# Designing a nanobody against ribosome-binding factor A

The binder covered a mixed surface on ribosome-binding factor A from Bacteroidota. Strands offered hydrophobic and hydroxyl-bearing side chains, helices added mostly polar and charged ones, and a few loop residues completed the site.

Target sequence: MTTTRQHKVSRLLQKELGDYFQRQGSALTGGKMITVTVVRISPDLGVAKVYLSVFPGENAKEAVQAISDKAGLVRSELGNKLRNQLRHIPEFAFFLDDSLDYIDRIEDLLKDE

Starting nanobody (VHH), 122 residues: QVQLVESGGGVVQPGRSLRLSCAASGFTSGIIGMGWYRQAPGKQRELVASINVGTGYTNYADSVKGRFTISRDNSKNTMYLQMNSLKPEDTAVYYCATQARRRGGGGAAGHWGQGTQVTVSS

Structure prediction before any mutation:
């Protein structure tokens, strides 16, 4: 069962990571447009799965890896910005949107109540 | 059918201005990002400017900051690139690009226009 708090945190992170990657995505990936398509947060709020659309699509997996290599920096910067809104910033796990379909289907089925 | 149609390219002298337009049509899902890329002969396509549709934030390549301005008109689903103080190194084919959400929430798809030539010659 997904709580109201999980939904609010997911929406906040989707907005804030979207803003972050608009400003930093090109520099982190050598000129790609990076967009956050969905954020799924664990029930304990410890991990956020962040799904990214990468354009142009050439070497998109390498672009996501470059972002993943900086996940600690991204978390630190988001934590500084959001310290008054969240008691704890989750760890971020970044995924290329292409790998989303199977995992989303399973997660959607598990969220039924 | 998704279409991106660029216009406004041409041949101009250095120091002049051009305004590129990109009209987007045929999208059944929401556009989430738009941008301009360019490709000069013998070079890789590079991002020139982008705009996040939801936040309005823009980003520019260092080589065009202060000279180029990206904007869009939500009511017309049209994006613009105002190019001032043009230089010979700005000569390239300019491509409109979008990212749109896929139906059903399974990610996003990227789309290219066919390109418009900009030539800055002295």
């Amino acid at each position: 069962m997904t709580t109201t708090r999980q939904h609010k945190v997911s929406r906040l992170l989707q907005k804030e990571l979207g803003d972050y990657f608009q400003r930093q995505g090109s520099a982190l990936t050598g000129g790609k447009m990076i967009t956050v398509t969905v954020v799924r947060i664990s029930p304990d709020l410890g991990v956020a799965k962040v799904y990214l659309s990468v354009f142009p699509g050439e070497n998109a997996k390498e672009a996501v890896q470059a972002i993943s290599d900086k996940a600690g920096l991204v978390r630190s910067e988001l934590g500084n910005k959001l310290r008054n809104q969240l008691r704890h910033i989750p760890e971020f796990a970044f995924f290329l949107d292409d790998s989303l379909d199977y995992i989303d289907r399973i997660e959607d089925l598990l969220k039924d109540e | 059918q998704v279409q991106l149609v660029e216009s406004g390219g041409g041949v101009v002298q250095p120091g002049r201005s051009l305004r590129l337009s990109c009209a987007a049509s045929g999208f059944t899902s929401g556009i989430i990002g738009m941008g301009w890329y360019r490709q000069a002969p013998g070079k890789q396509r590079e991002l020139v400017a982008s705009i996040n549709v939801g936040t309005g934030y823009t980003n520019y390549a260092d080589s065009v900051k202060g000279r180029f301005t990206i904007s869009r008109d939500n009511s017309k689903n049209t994006m613009y690139l105002q190019m001032n103080s043009l230089k010979p190194e700005d000569t390239a084919v300019y491509y409109c690009a979008t990212q749109a959400r896929r139906r059903g929430g399974g990610g996003a798809a990227g789309h290219w226009g066919q390109g418009t030539q900009v030539t800055v010659s002295s």

All structures and binding effects described here were computed, and none was measured. Numbering runs sequentially along each chain, without an antibody scheme. A script chose the replacements, all within the binder's recognition loops (CDR1, CDR2 and CDR3), and applied each pair to the running best.

## 1. Positions 32 and 57

The first variant changed I to L at position 32 in CDR1 and Y to I at position 57 in CDR2. The starting design had no reliable placement, so its contacts were unknown. With both replacements made, recognition of the target was predicted to improve, and this became the running best.

L32 rested against target T35. I57 lay against target D19, Q22 and R23, with a backbone hydrogen bond to Q22. Isoleucine may have suited the carbon-rich stems of these polar residues, although either replacement could have supplied the gain.

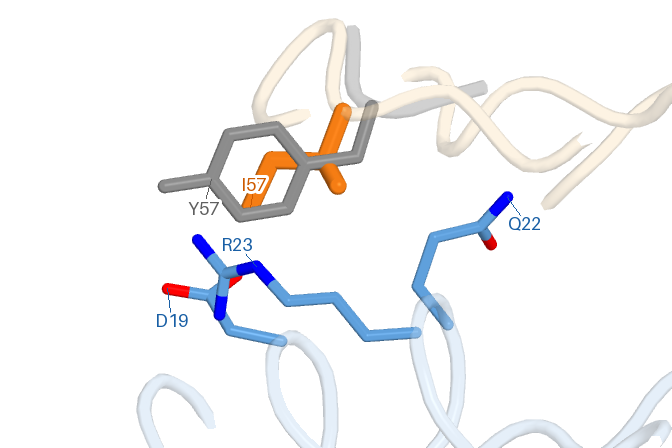
Y to I at position 57 beside target D19, Q22 and R23, with the old side chain gray, the new one orange and target residues blue. The close-ups each come from a single predicted structure, whose polar contacts are dashed; some don't hold up in repeat predictions, and the text doesn't count them.

## 2. Positions 35 and 57

Next came G to N at position 35 in CDR1 and I to E at position 57. G35 had grazed target M33, while I57 had covered target D19, Q22 and R23. For this binder, the pair hindered predicted binding and was dropped.

No dependable pose emerged. Glutamate may have been repelled by target D19, or asparagine may have lacked room.

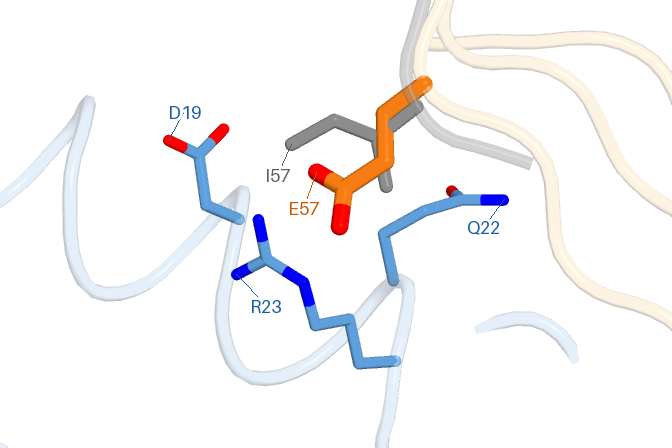
I to E at position 57, overlaid on the earlier pose, with target D19, Q22 and R23.

## 3. Positions 34 and 108

This variant changed M to W at position 34 in CDR1 and A to Q at position 108 in CDR3. The old residues had lightly touched target M33 and S53, respectively. Relative to the running best, the modelled interaction was neither stronger nor weaker, and neither replacement was kept.

W34 still only brushed target M33. Q108 packed against target T37 and S53, but binder L32 and L47 lost their packing on target T35 and M33, perhaps cancelling that gain.

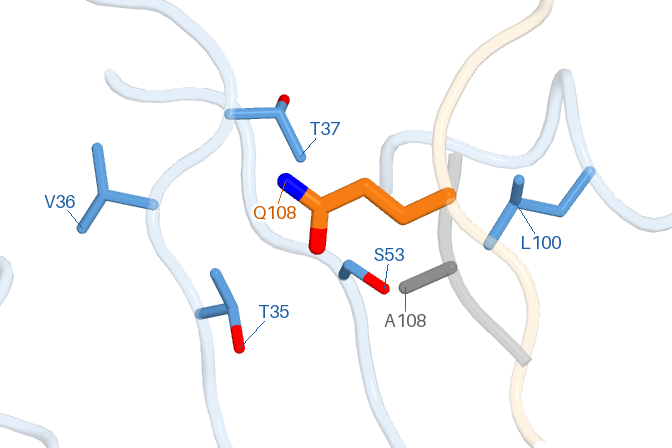
A to Q at position 108, with target T35, T37 and S53.

## 4. Positions 50 and 106

The replacements were S to E at position 50 in CDR2 and G to N at position 106 in CDR3. S50 had hydrogen-bonded to target Q22 and packed against M33; G106 had skimmed target D97 and L100. Computationally, the variant bound unfavorably compared with the running best and was discarded.

It could not be placed confidently. A long, charged glutamate plausibly fitted poorly where serine had served two target residues.

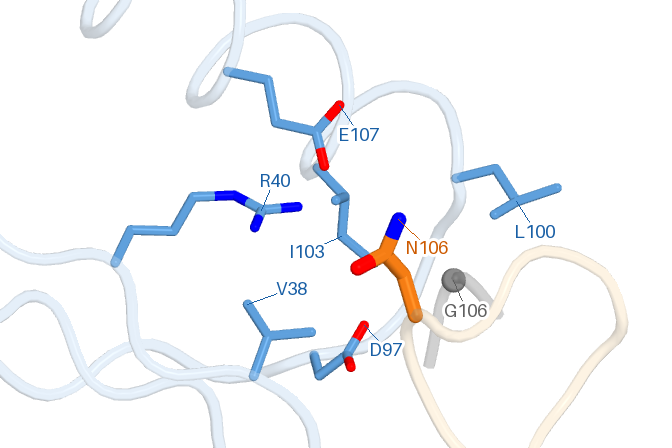
G to N at position 106, overlaid on the earlier pose, with target D97, L100 and I103.

## 5. Positions 33 and 108

Here G to A at position 33 in CDR1 accompanied A to V at position 108. G33 had made no steady contact, and A108 had grazed target S53. Applied to the running best, the pair was neutral for predicted binding and was not retained.

A33 brushed target M33, and V108 brushed target T35, T37, S53 and L100. These light contacts may merely have offset the loss of binder L32's packing on target T35.

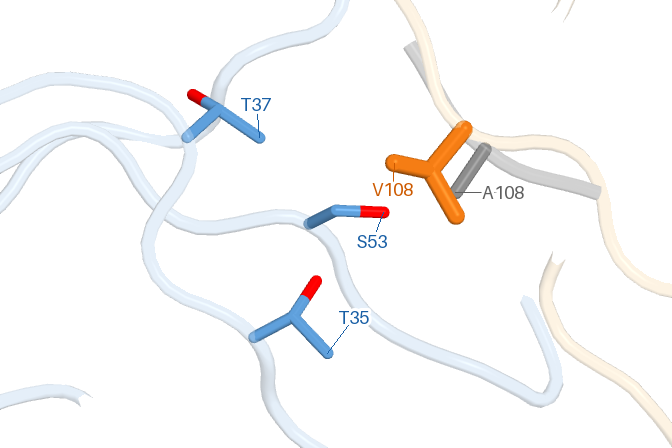
A to V at position 108, with target T35, T37 and S53.

## 6. Positions 51 and 57

Both replacements fell in CDR2: I to N at position 51 and I to P at position 57. I51 had just reached target Q22, which I57 held through packing and a backbone hydrogen bond. The pair rendered the binder less potent in predicted binding and was rejected.

The pose became uncertain. Proline lacks a backbone amide hydrogen and restricts the chain, so it may have disturbed that bond; asparagine may also have loosened the loop's hydrophobic support.

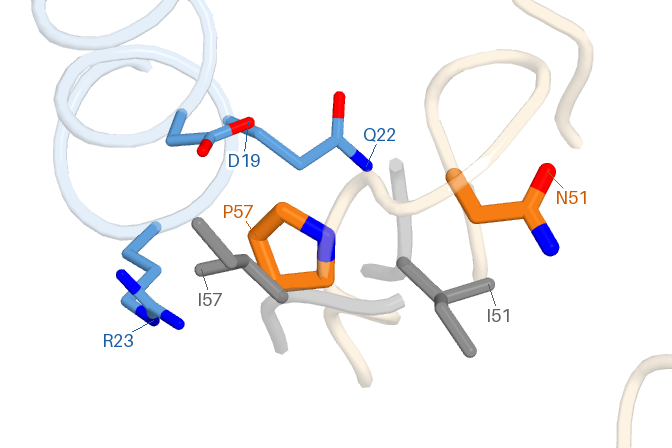
I to P at position 57 and I to N at position 51, with target D19, Q22 and R23.

## 7. Positions 107 and 110

In CDR3, G to E at position 107 joined G to P at position 110. The glycines had lightly touched target D97 and F55, respectively. With these replacements, recognition was expected to deteriorate, so the running best stood.

The model found no reliable arrangement. Repulsion from target D97 and lost loop flexibility were both plausible causes.

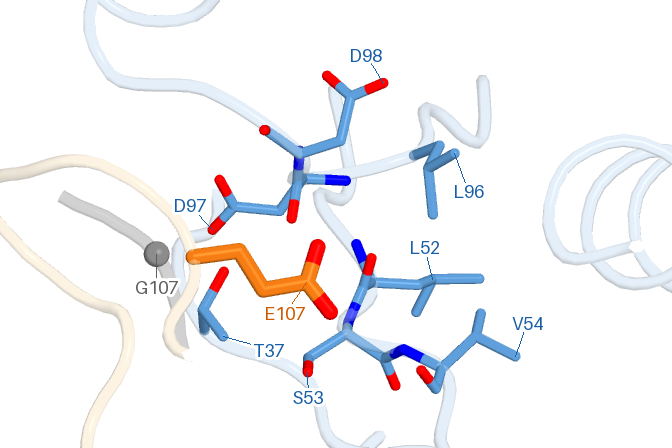
G to E at position 107, overlaid on the earlier pose, with target S53, D97 and D98.

## 8. Positions 33 and 55

This variant combined G to A at position 33 with T to S at position 55 in CDR2. G33 had lacked a steady partner, and T55 had grazed target D19. For this binder, the pair greatly helped predicted binding, and both were carried forward.

A33 brushed target M33 and T35, while S55 still only grazed D19. Binder N59 gained a hydrogen bond to the target R23 backbone, and binder L32 lost its packing on target T35. A subtle reseating of CDR2 may have helped. A33 had brought no gain alongside V108, so serine or the combination may have mattered.

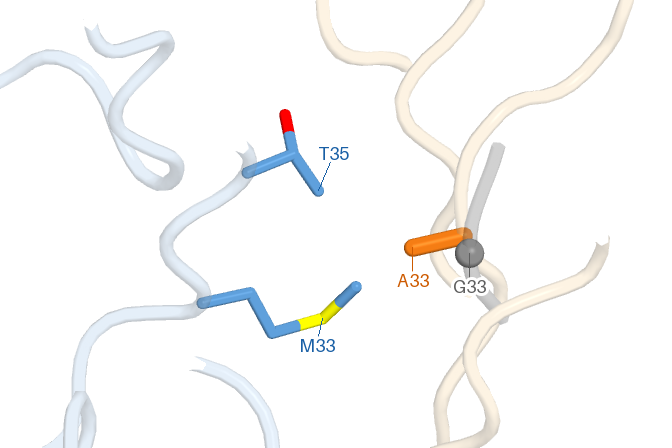
G to A at position 33, with target M33 and T35.

## 9. Positions 52 and 99

The replacements were N to Y at position 52 in CDR2 and Q to I at position 99 in CDR3. N52 had packed against target Q22; Q99 had hydrogen-bonded to target M33 and S53 and packed against M33 and F55. The computed interaction was about as strong as that of the running best, which stayed.

Both new residues preserved the packing, but isoleucine could not supply glutamine's hydrogen bonds. The pose shifted: binder S55 replaced S50 in bonding to target Q22, and binder L47 moved from target M33 to G31. This rearrangement possibly compensated.

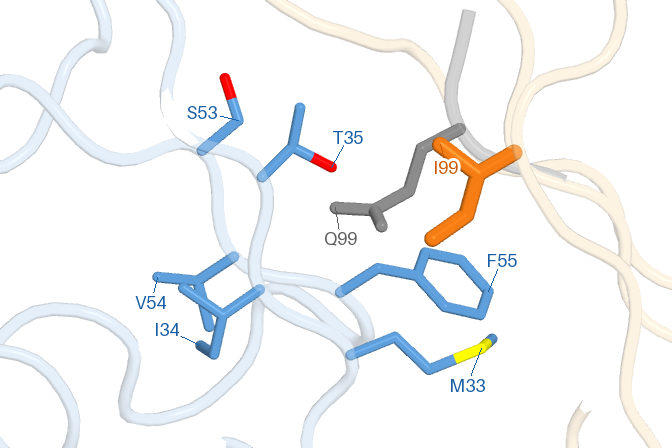
Q to I at position 99, with target M33, S53 and F55.

## 10. Positions 35 and 103

Next were G to A at position 35, which had skimmed target M33, and R to L at position 103, a CDR3 site without steady contact. Computationally, this variant bound less favorably than the running best and was set aside.

L103 found no partner either. A35 packed against target M33, but binder L47 and S50 stopped doing so, and S50 lost its backbone bond to target Q22. Even one added methyl group may have displaced useful neighbors.

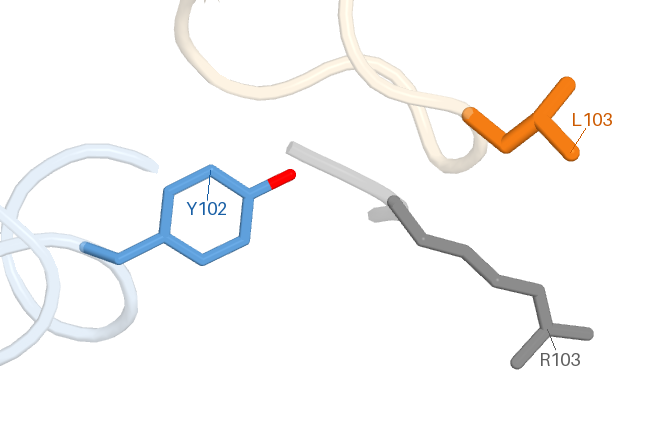
R to L at position 103, with target Y102.

## 11. Positions 59 and 102

This variant changed N to S at position 59 in CDR2 and R to T at position 102 in CDR3. N59 had bonded to the target R23 backbone, and R102 had leaned on target S99. Applied to the running best, the pair left predicted binding about level and was not adopted.

S59 only brushed target Q22 and R23, and T102 had no lasting contact. New packing of binder L47 against target G31 may have balanced the losses.

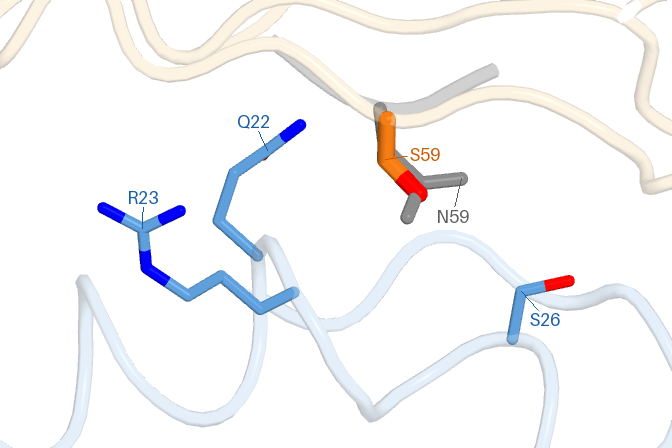
N to S at position 59, with target Q22, R23 and S26.

## 12. Positions 52 and 106

Here N to D at position 52 came with G to L at position 106. N52 had rested on target Q22, and G106 had grazed target Y102. The replacements rendered the modelled binder less potent at binding and were dropped.

D52 kept its packing and L106 gained packing against target I103, so the contacts did not explain the decline.

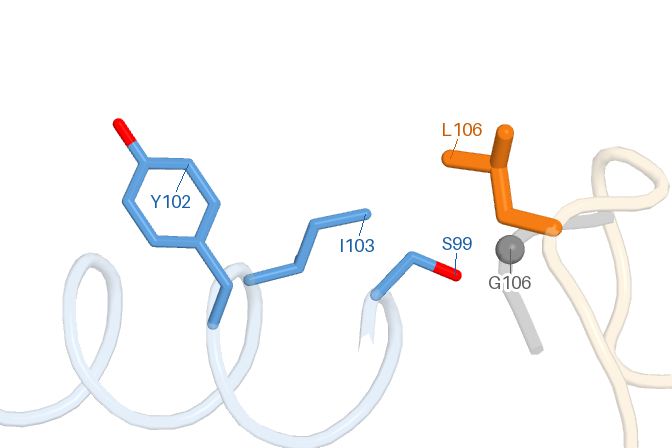
G to L at position 106, with target S99, Y102 and I103.

## 13. Positions 29 and 101

The variant carried S to G at position 29 in CDR1 and R to Y at position 101 in CDR3. S29 had made no stable contact; R101 had hydrogen-bonded to the target T37 backbone. With both in place, predicted recognition improved, giving a new running best.

Y101 kept that bond, packed against target T37 and hydrogen-bonded to target Q14. Target T35 also regained packing from binder L32 and gained a bond with binder Q99. Tyrosine's ring and hydroxyl offered a likely explanation, although G29, still without a partner, could have acted indirectly.

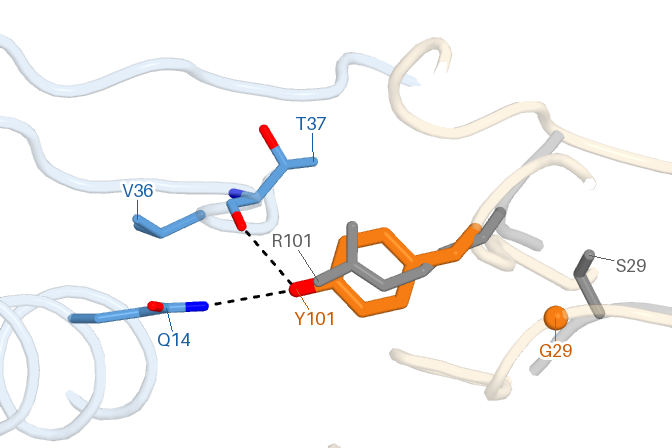
R to Y at position 101 and S to G at position 29, with target Q14, V36 and T37.

## 14. Positions 106 and 109

CDR3 received G to H at position 106 and A to P at position 109. G106 had brushed target D97 and R105, while A109 had no regular contact. For this binder, the pair helped computed binding, and both were kept.

H106 lightly touched the target's acidic D101, D104 and D108, and P109 grazed target S53. Binder A108 gained a backbone hydrogen bond to target S53, while binder Q99 lost its bond to target T35. Proline may have steadied a useful loop shape, and histidine may have suited the acidic surroundings.

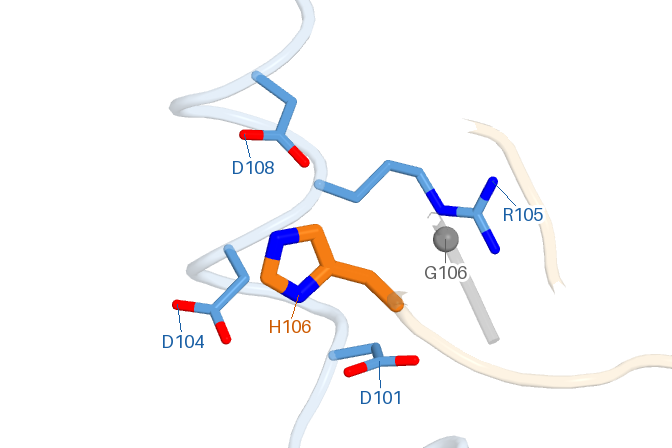
G to H at position 106, with target D101, D104, R105 and D108.

## 15. Positions 35 and 102

The replacements were G to I at position 35 and R to Q at position 102. G35 had skimmed target M33, and R102 had by now formed a salt bridge with target D101. Relative to the running best, the predicted interaction became much weaker, and the variant was discarded.

No trustworthy pose remained. Glutamine removed the bridging charge, and isoleucine probably crowded target M33, consistent with the earlier variants that enlarged position 35.

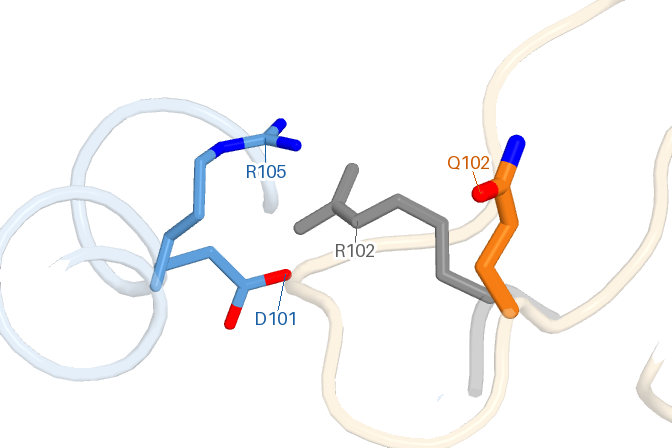
R to Q at position 102, overlaid on the earlier pose, with target D101 and R105.

## 16. Positions 51 and 110

This variant paired I to M at position 51 with G to S at position 110. The old residues had made glancing contact with target Q22 and F55, respectively. Computationally, it bound far less favorably than the running best and was not kept.

Its placement was unreliable, leaving no contacts to interpret. Both original residues may have mattered mainly for loop shape.

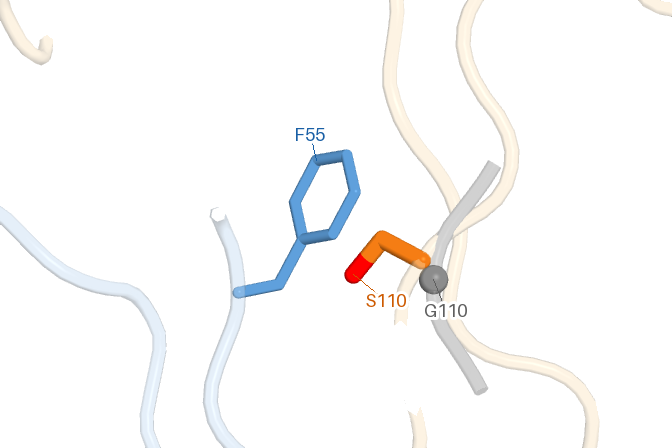
G to S at position 110, overlaid on the earlier pose, with target F55.

## 17. Positions 57 and 108

Here I to Y at position 57 joined A to V at position 108. I57 had covered target D19, Q22 and R23, and the A108 backbone had bonded to target S53. Applied to the running best, the pair strongly disfavored predicted binding and was rejected.

Y57 lost the packing on target D19 and the backbone bond to Q22. V108 lost the S53 bond and merely brushed target D101. Binder N59 released target R23, and the binder's framework Y37 traded its hold on target F55 for a bond to the G31 backbone. The larger side chains may have unseated the interface, although valine had been tolerated before the S53 bond formed.

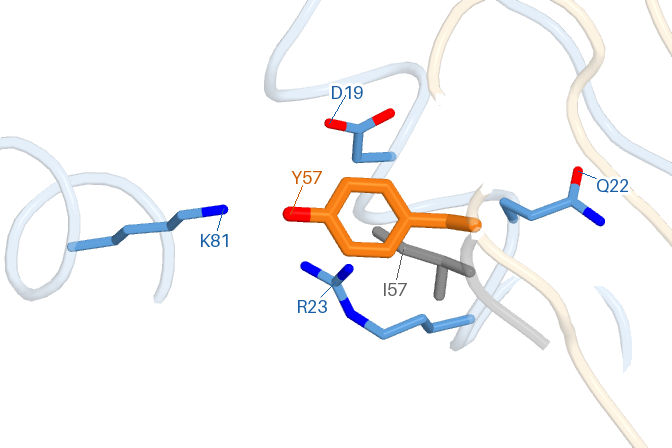
I to Y at position 57, with target D19, Q22, R23 and K81.

## 18. Positions 55 and 58

CDR2 received S to D at position 55 and T to S at position 58. S55 had hydrogen-bonded to target D19, and T58 had grazed target Q22. The pair rendered the binder far less potent in predicted binding, so the running best stood.

D55 placed a negative charge beside target D19, and S58 had no steady contact. Binder N59 lost its bond to target R23, and binder R102 its salt bridge to target D101. Repulsion between the aspartates was the likeliest cause.

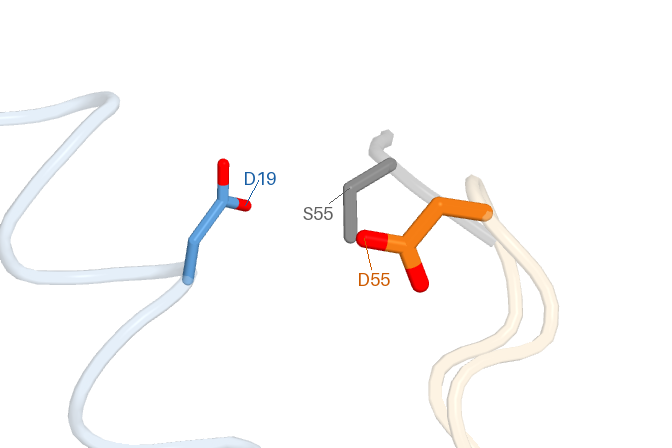
S to D at position 55, with target D19.

## What this target wanted from a binder

The best design overall was variant 14, with a confidently modelled interface and far better predicted binding than the start. It had acquired G29, L32, A33, S55, I57, Y101, H106 and P109.

Final sequence: QVQLVESGGGVVQPGRSLRLSCAASGFTGGILAMGWYRQAPGKQRELVASINVGSGITNYADSVKGRFTISRDNSKNTMYLQMNSLKPEDTAVYYCATQAYRRGGHGAPGHWGQGTQVTVSS

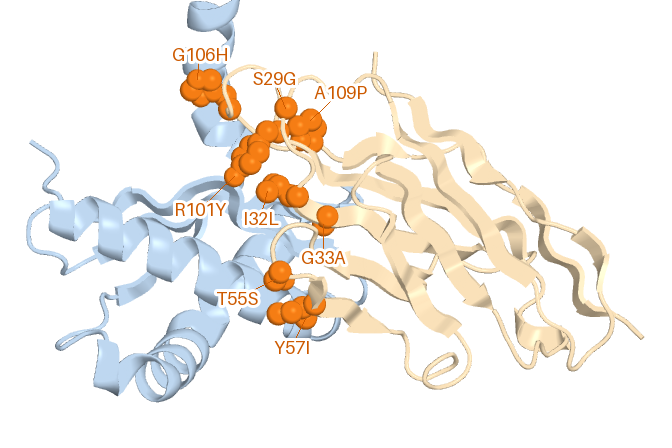
The final complex, with the target pale blue, the binder pale orange and side chains that differ from the start as orange spheres.

At target D19, Q22 and R23, the predictions favored an aliphatic isoleucine at binder position 57 among small, uncharged polar residues: S50, N52, S55 and N59. Around target M33, F55 and P56, they favored hydrophobic cover from the binder's framework Y37, L47 and W112, assisted by A97. Binder Q99 added packing and hydrogen bonds, although isoleucine was tolerated there in one pairing.

Further along, binder L32 packed against target T35, and Y101 offered both a ring and hydrogen bonding to the surface at target T37 and Q14. Toward the acidic helix, the favored CDR3 carried positive R102, polar H106 and rigid P109. The backbone of binder G107 bonded to target D97 and D101, and that of A108 to target S53.

Because replacements came in pairs, individual preferences remained inferences. The predictions argued against acidic residues at binder positions 50, 52, 55, 57 and 107, against proline or tyrosine at 57, and against replacing G35, I51 or G110, whose faint contacts may have understated their structural roles.